The target is a winged helix-turn-helix domain-containing protein from Leuconostoc lactis: MRSTEVLHLSQKEYALLSIFIQHPQKVLTYAVLLRNIWGTHLLQGQNDTLRVTVAHLRRKIGTNAGQQYIGTDVGVGYRWLSPVIMHALLEQ

The starting binder is a nanobody, numbered sequentially rather than by an antibody scheme: QVQLQESGGGLVQPGGSLRLSCAASGSISDYDVLGWYRQAPGKQREPVAISLGPPILIYAEPVKGRFTISRDNAQNKVYLQMNSLKPEDTAVYYCWLNPYLTYENSWGQGTQVTVSS

The predicted pose of the binder on its target:
Amino acid sequence: MRSTEVLHLSQKEYALLSIFIQHPQKVLTYAVLLRNIWGTHLLQGQNDTLRVTVAHLRRKIGTNAGQQYIGTDVGVGYRWLSPVIMHALLEQ
Amino acid sequence: QVQLQESGGGLVQPGGSLRLSCAASGSISDYDVLGWYRQAPGKQREPVAISLGPPILIYAEPVKGRFTISRDNAQNKVYLQMNSLKPEDTAVYYCWLNPYLTYENSWGQGTQVTVSS
Repeated sequence: MRSTEVLHLSQKEYALLSIFIQHPQKVLTYAVLLRNIWGTHLLQGQNDTLRVTVAHLRRKIGTNAGQQYIGTDVGVGYRWLSPVIMHALLEQ
Repeated sequence: QVQLQESGGGLVQPGGSLRLSCAASGSISDYDVLGWYRQAPGKQREPVAISLGPPILIYAEPVKGRFTISRDNAQNKVYLQMNSLKPEDTAVYYCWLNPYLTYENSWGQGTQVTVSS
């Protein structure tokens, strides 16, 4: 029955997914994500909204063959992970 | 590098249906991320249907319930069934693929869909 599952994403979650898949493997900084998704300047103490939205998106989309889709670059931002990077490193 | 070719676009009246096809030159696996984007005149290219692997489907809000993405990995094809078409669906539709085992997205050339009364 569950060969296909249609996910419901909030507007912000969909926007995050959209920008990630258009820039695979590229680190997207907190500022870039906040500006592009929320259309606002980064405000003091307001990064929690991004963090929560990323956490929700991660939970909803799950993993691909045990690999996360979205990685955290601590202190910098997030990136769309491709299993091909991990696979390529392991091959040589 | 996988090559992608779209077909099935055209002119249709509001409320009509079209089925877009995308032929891939190489294998499509269940782990590939793929989908359909569209670009209306004067607008940015936007995703409308995304298939993650394992096959999880995600649709843009304006097309939910009207568009259905599917894939046929045996035939190396991706489809977009578009029902209940509206004038605001008028755009060039692009097939795209983020292969599980490569670094680069692949894009098709695009196929025009025009919905007008």

The nanobody's CDR2 pairs backbone to backbone with target E5 and L7 and covers a largely hydrophobic patch that includes target Y14, L17, I21, I61, Y69 and W80. Framework residues lean on the target helix spanning Y14 to Q22, CDR1 meets target N64 and A65, and CDR3 reaches target loops around Q25 and V84.

All structures and effects on binding here are a prediction model's plausible guesses, not measurements. Each mutant is compared with the parent, the best design so far, and only an improvement is carried forward.

## I50→L

Binder I50, in CDR2, rests on target Y14, L17 and I21. Is binding preserved in the I50→L mutant?

Result: No, predicted binding is reduced. Leucine loses target Y14, and binder L52 loses target W80. Since the two side chains are the same size, the position of the branch probably matters.

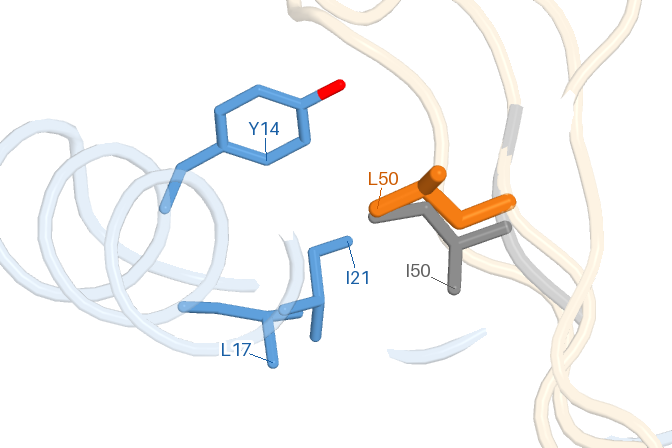
I50→L, with the old side chain gray, the new one orange, and target Y14, L17 and I21 blue. These views use one predicted model apiece and draw its polar contacts as dashes; only those that persist from model to model count as bonds in the text.

## L57→V + Y59→N

In CDR2, L57 lies against target T4 and V6, and Y59 also touches that valine. What would you anticipate from L57→V + Y59→N?

Result: A predicted decline. Valine keeps leucine's contacts, but asparagine only grazes target V6 and Y14, and packing on target S18 and P24 is lost elsewhere. Losing the aromatic ring may hurt, though either mutation could be responsible.

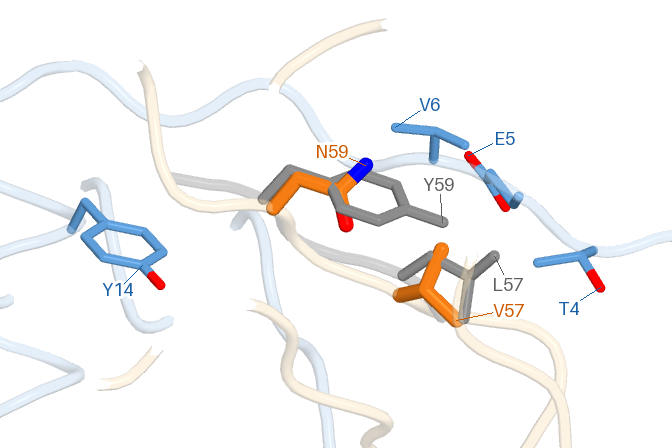
L57→V + Y59→N beside target T4, E5, V6 and Y14.

## G53→L + L57→F

The backbone of binder G53 hydrogen-bonds to target Y69, while binder L57 pairs with target E5 and L7. Would G53→L + L57→F bind less well than the parent?

Result: Yes, less well in the prediction, which yields no reliable placement of the binder. Added bulk may crowd CDR2, but the two effects cannot be separated.

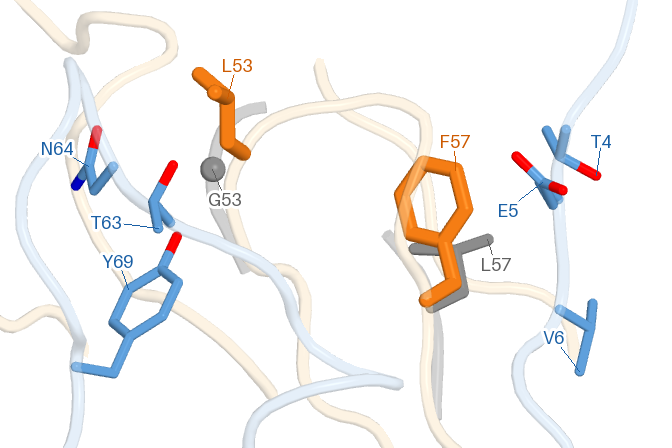
G53→L + L57→F with target T4, E5, V6, T63, N64 and Y69.

## L101→R

Binder L101, in CDR3, only brushes target V84. Which way does L101→R shift affinity?

Result: Upward; predicted affinity rises, and this mutant becomes the parent. Arginine makes the same glancing contact, so contacts do not explain the gain. A charged residue may simply suit this peripheral position.

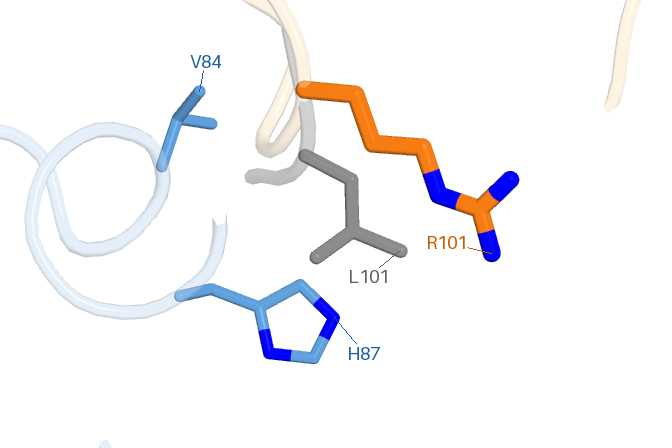
L101→R near target V84 and H87.

## I56→L

Binder I56, in CDR2, sits against target L7 and I61. Does I56→L preserve binding?

Result: Yes, predicted binding is essentially preserved, and the parent stays. Leucine keeps both contacts and adds target E5, suggesting some freedom of shape here.

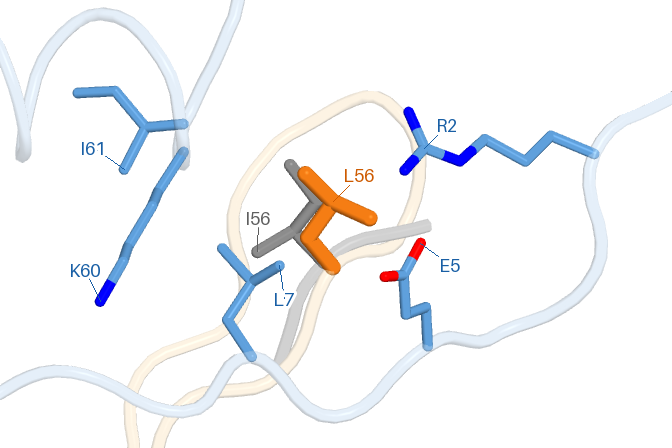
I56→L among target R2, E5, L7, K60 and I61.

## L52→M

Binder L52, in CDR2, nestles among target I61, Y69 and W80. If you try L52→M, what do you expect?

Result: A decline in computed binding. Methionine keeps these neighbors and also reaches target L17, so lost contacts are no explanation. Its more flexible chain may cost more to hold still.

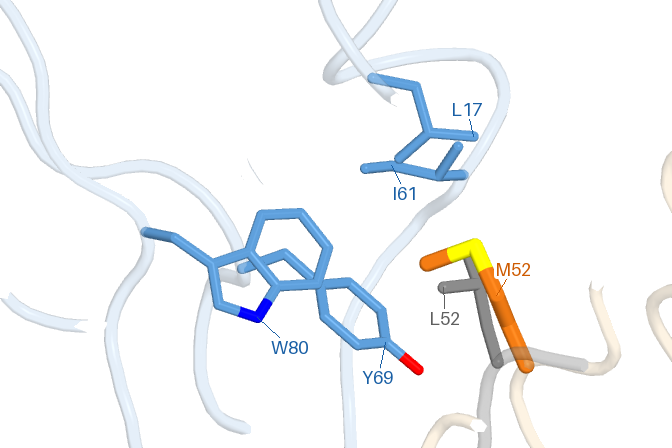
L52→M with target L17, I61, Y69 and W80.

## Y31→G

Binder Y31, in CDR1, covers target N64 and A65, and its backbone hydrogen-bonds to that asparagine. Would Y31→G bind less well than the parent?

Result: Yes, it is predicted to bind less well. Glycine loses the hydrogen bond and only skims the target, although binder Y100 picks up target I85. The tyrosine probably both supplies packing and steadies its loop.

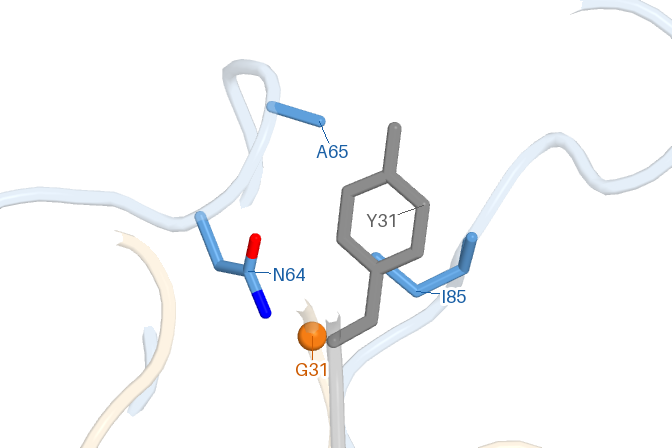
Y31→G near target N64, A65 and I85.

## I56→E + I58→K

In CDR2, I56 touches target L7 and I61, and I58 meets target L7, L9, Y14 and L17. In which direction does I56→E + I58→K move affinity?

Result: Sharply downward, by prediction. The binder docks differently, with lysine against target G75 and glutamate lacking a consistent partner. Burying a charge in the hydrophobic surroundings of position 58 is a plausible cause, but neither mutation is tested alone.

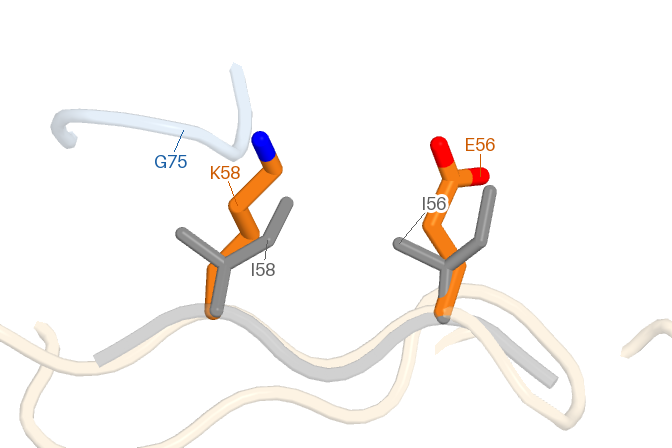
I56→E + I58→K with target G75, the parent laid onto the new pose.

## L52→T

Binder L52 presents a wholly nonpolar side chain to target I61, Y69 and W80. Is binding preserved with L52→T?

Result: No, predicted binding is greatly reduced, and the binder's position becomes uncertain. Threonine is shorter and partly polar, so it probably leaves this hydrophobic site underfilled.

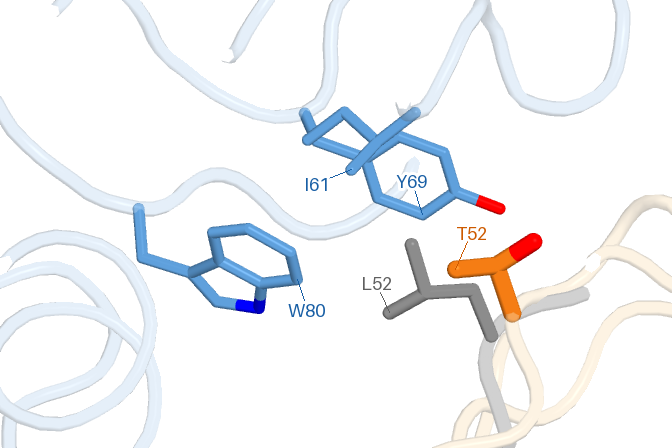
L52→T with target I61, Y69 and W80.

## L57→I

Binder L57 lays its side chain on target T4 and V6 while its backbone bonds to target E5 and L7. What outcome would you anticipate for L57→I?

Result: A modelled decline. All those contacts survive, leaving the cause unclear. Branching next to the backbone, shared by the earlier valine, may fit less comfortably.

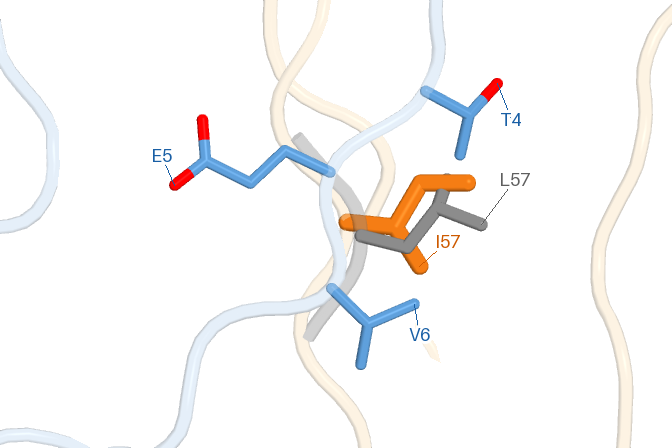
L57→I beside target T4, E5 and V6.

## L52→Q

Consider binder L52 again, against target I61 and the rings of target Y69 and W80. Would L52→Q bind less well than the parent?

Result: Yes, it is expected to bind far less well, and no dependable pose emerges. Glutamine is about as long as methionine, which does less harm, so its polar amide is the likely problem.

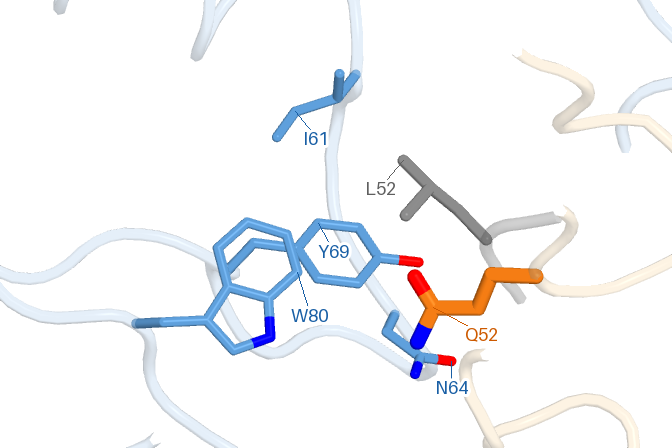
L52→Q laid onto the parent's pose, with target I61, N64, Y69 and W80.

## P99→L + Y100→T

In CDR3, P99 grazes target V84, while Y100 contacts target P83, V84 and H87 and pairs with the valine's backbone. Which way does P99→L + Y100→T shift affinity?

Result: Downward; predicted affinity drops. Leucine finds no lasting contact, threonine retains only target P83, and binder N105 loses its hydrogen bond to target I21. Losing the proline's rigidity, the aromatic ring, or both may unsettle the loop.

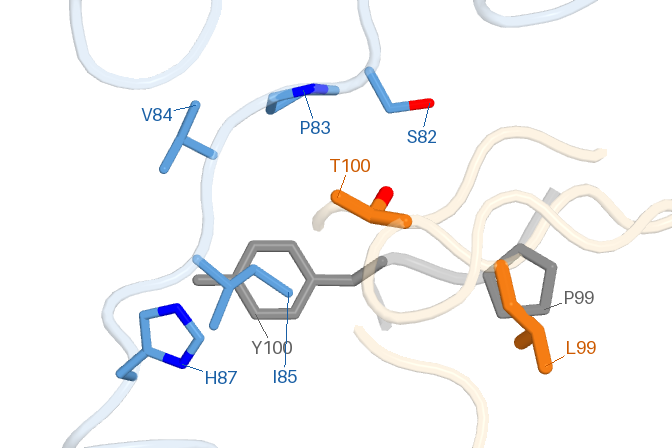
P99→L + Y100→T alongside target S82, P83, V84, I85 and H87.

## P55→T

Binder P55, in CDR2, touches target R2, S3 and T4 and shares a backbone hydrogen bond with target E5. Does P55→T preserve binding?

Result: Preserved and improved, in the prediction, making this the new parent. Threonine keeps only target R2 and the backbone bond, and binder G53 loses its bond to target Y69. The gain is not evident in the contacts; perhaps removing proline lets the paired backbone relax.

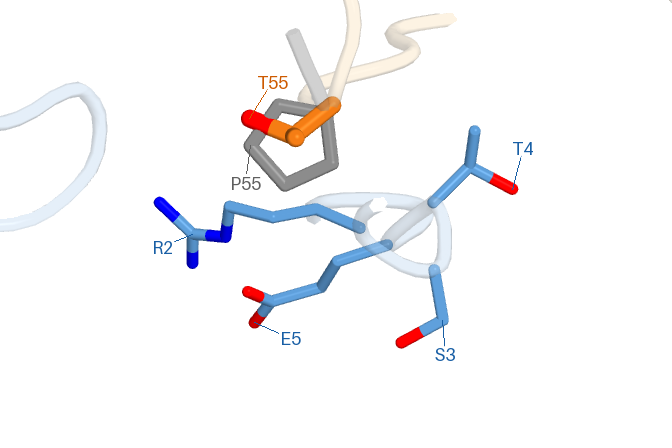
P55→T beside target R2, S3, T4 and E5.

## P54→R

Next door, binder P54 makes slight contact with target T4. What would you expect from P54→R?

Result: Essentially no change in predicted binding, so the parent stays. Arginine likewise just brushes target T4, while binder L57 stops packing against it. The long side chain seems to find nothing useful to engage.

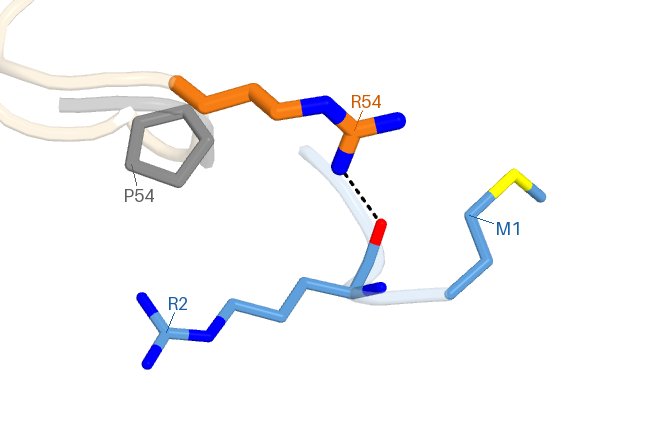
P54→R near target M1 and R2.

## I56→K

Binder I56 still rests on target L7 and I61. Would I56→K bind less well than the parent?

Result: No, it is predicted to bind better, and it becomes the parent. Lysine keeps both contacts and adds a hydrogen bond to the backbone of target I61. Its hydrocarbon stem probably packs as isoleucine or leucine does, while its amine reaches a carbonyl, a partner unsuited to glutamate.

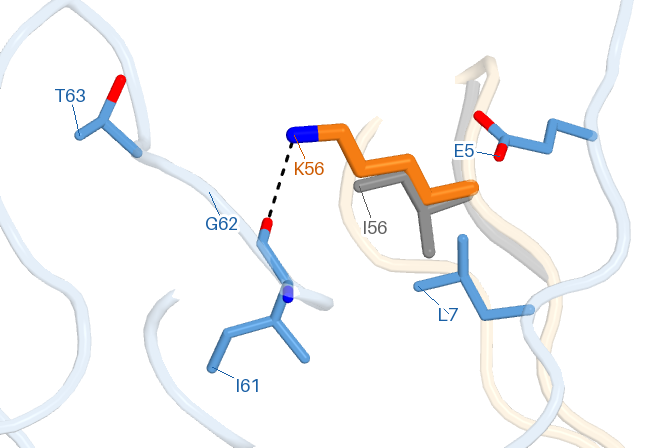
I56→K among target E5, L7, I61, G62 and T63.

## P54→S + Y103→G

In this parent, binder P54 touches target R2, and Y103 in CDR3 lies on target Q25 and S82. Where does P54→S + Y103→G take affinity?

Result: Upward; computed affinity rises, and both mutations are kept. Serine only skims target T4, while the glycine backbone hydrogen-bonds to target Q25. Removing the ring may let CDR3 approach more closely, but neither mutation can take sole credit.

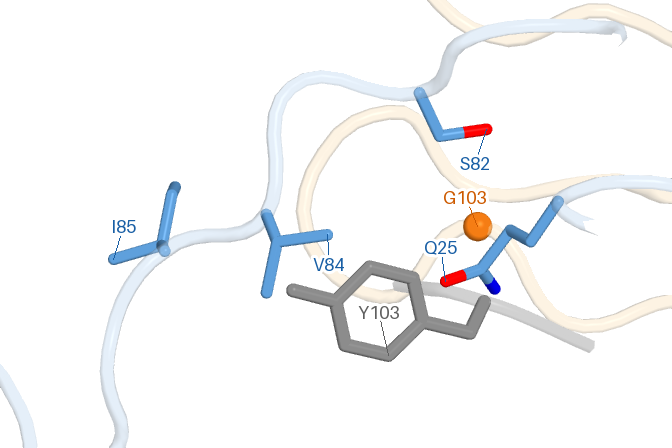
Y103→G with target Q25, S82, V84 and I85.

## What does this target want?

The best design carries P54→S + P55→T + I56→K + L101→R + Y103→G. Its interface is modelled confidently, and it is predicted to bind far better than the starting nanobody.

Its sequence is: QVQLQESGGGLVQPGGSLRLSCAASGSISDYDVLGWYRQAPGKQREPVAISLGSTKLIYAEPVKGRFTISRDNAQNKVYLQMNSLKPEDTAVYYCWLNPYRTGENSWGQGTQVTVSS

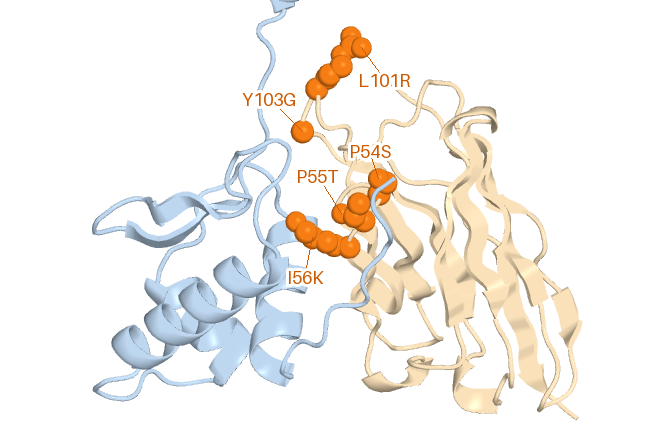
The final complex, with the target pale blue, the binder pale orange and the mutated side chains as orange spheres.

The predictions favor a closely fitted hydrophobic core in CDR2: I50 on target Y14, L17 and I21, L52 on target I61, Y69 and W80, and I58 on target L7, L9, Y14 and L17. Beside it, they favor backbone pairing with target E5 and L7 through binder T55 and L57, and a lysine at 56 that both packs and donates a hydrogen bond.

Around that core, they favor tyrosine at binder position 31 and arginine at 101. Tyrosines at 59 and 100, serine at 54 and glycine at 103 also appear suitable, though that evidence comes from paired mutations.

The predictions argue most strongly against polar residues at binder position 52 and the charged pair I56→E + I58→K. Even conservative hydrophobic swaps at 50, 52 and 57 lower predicted binding, so the more promising place for change is the rim of the interface.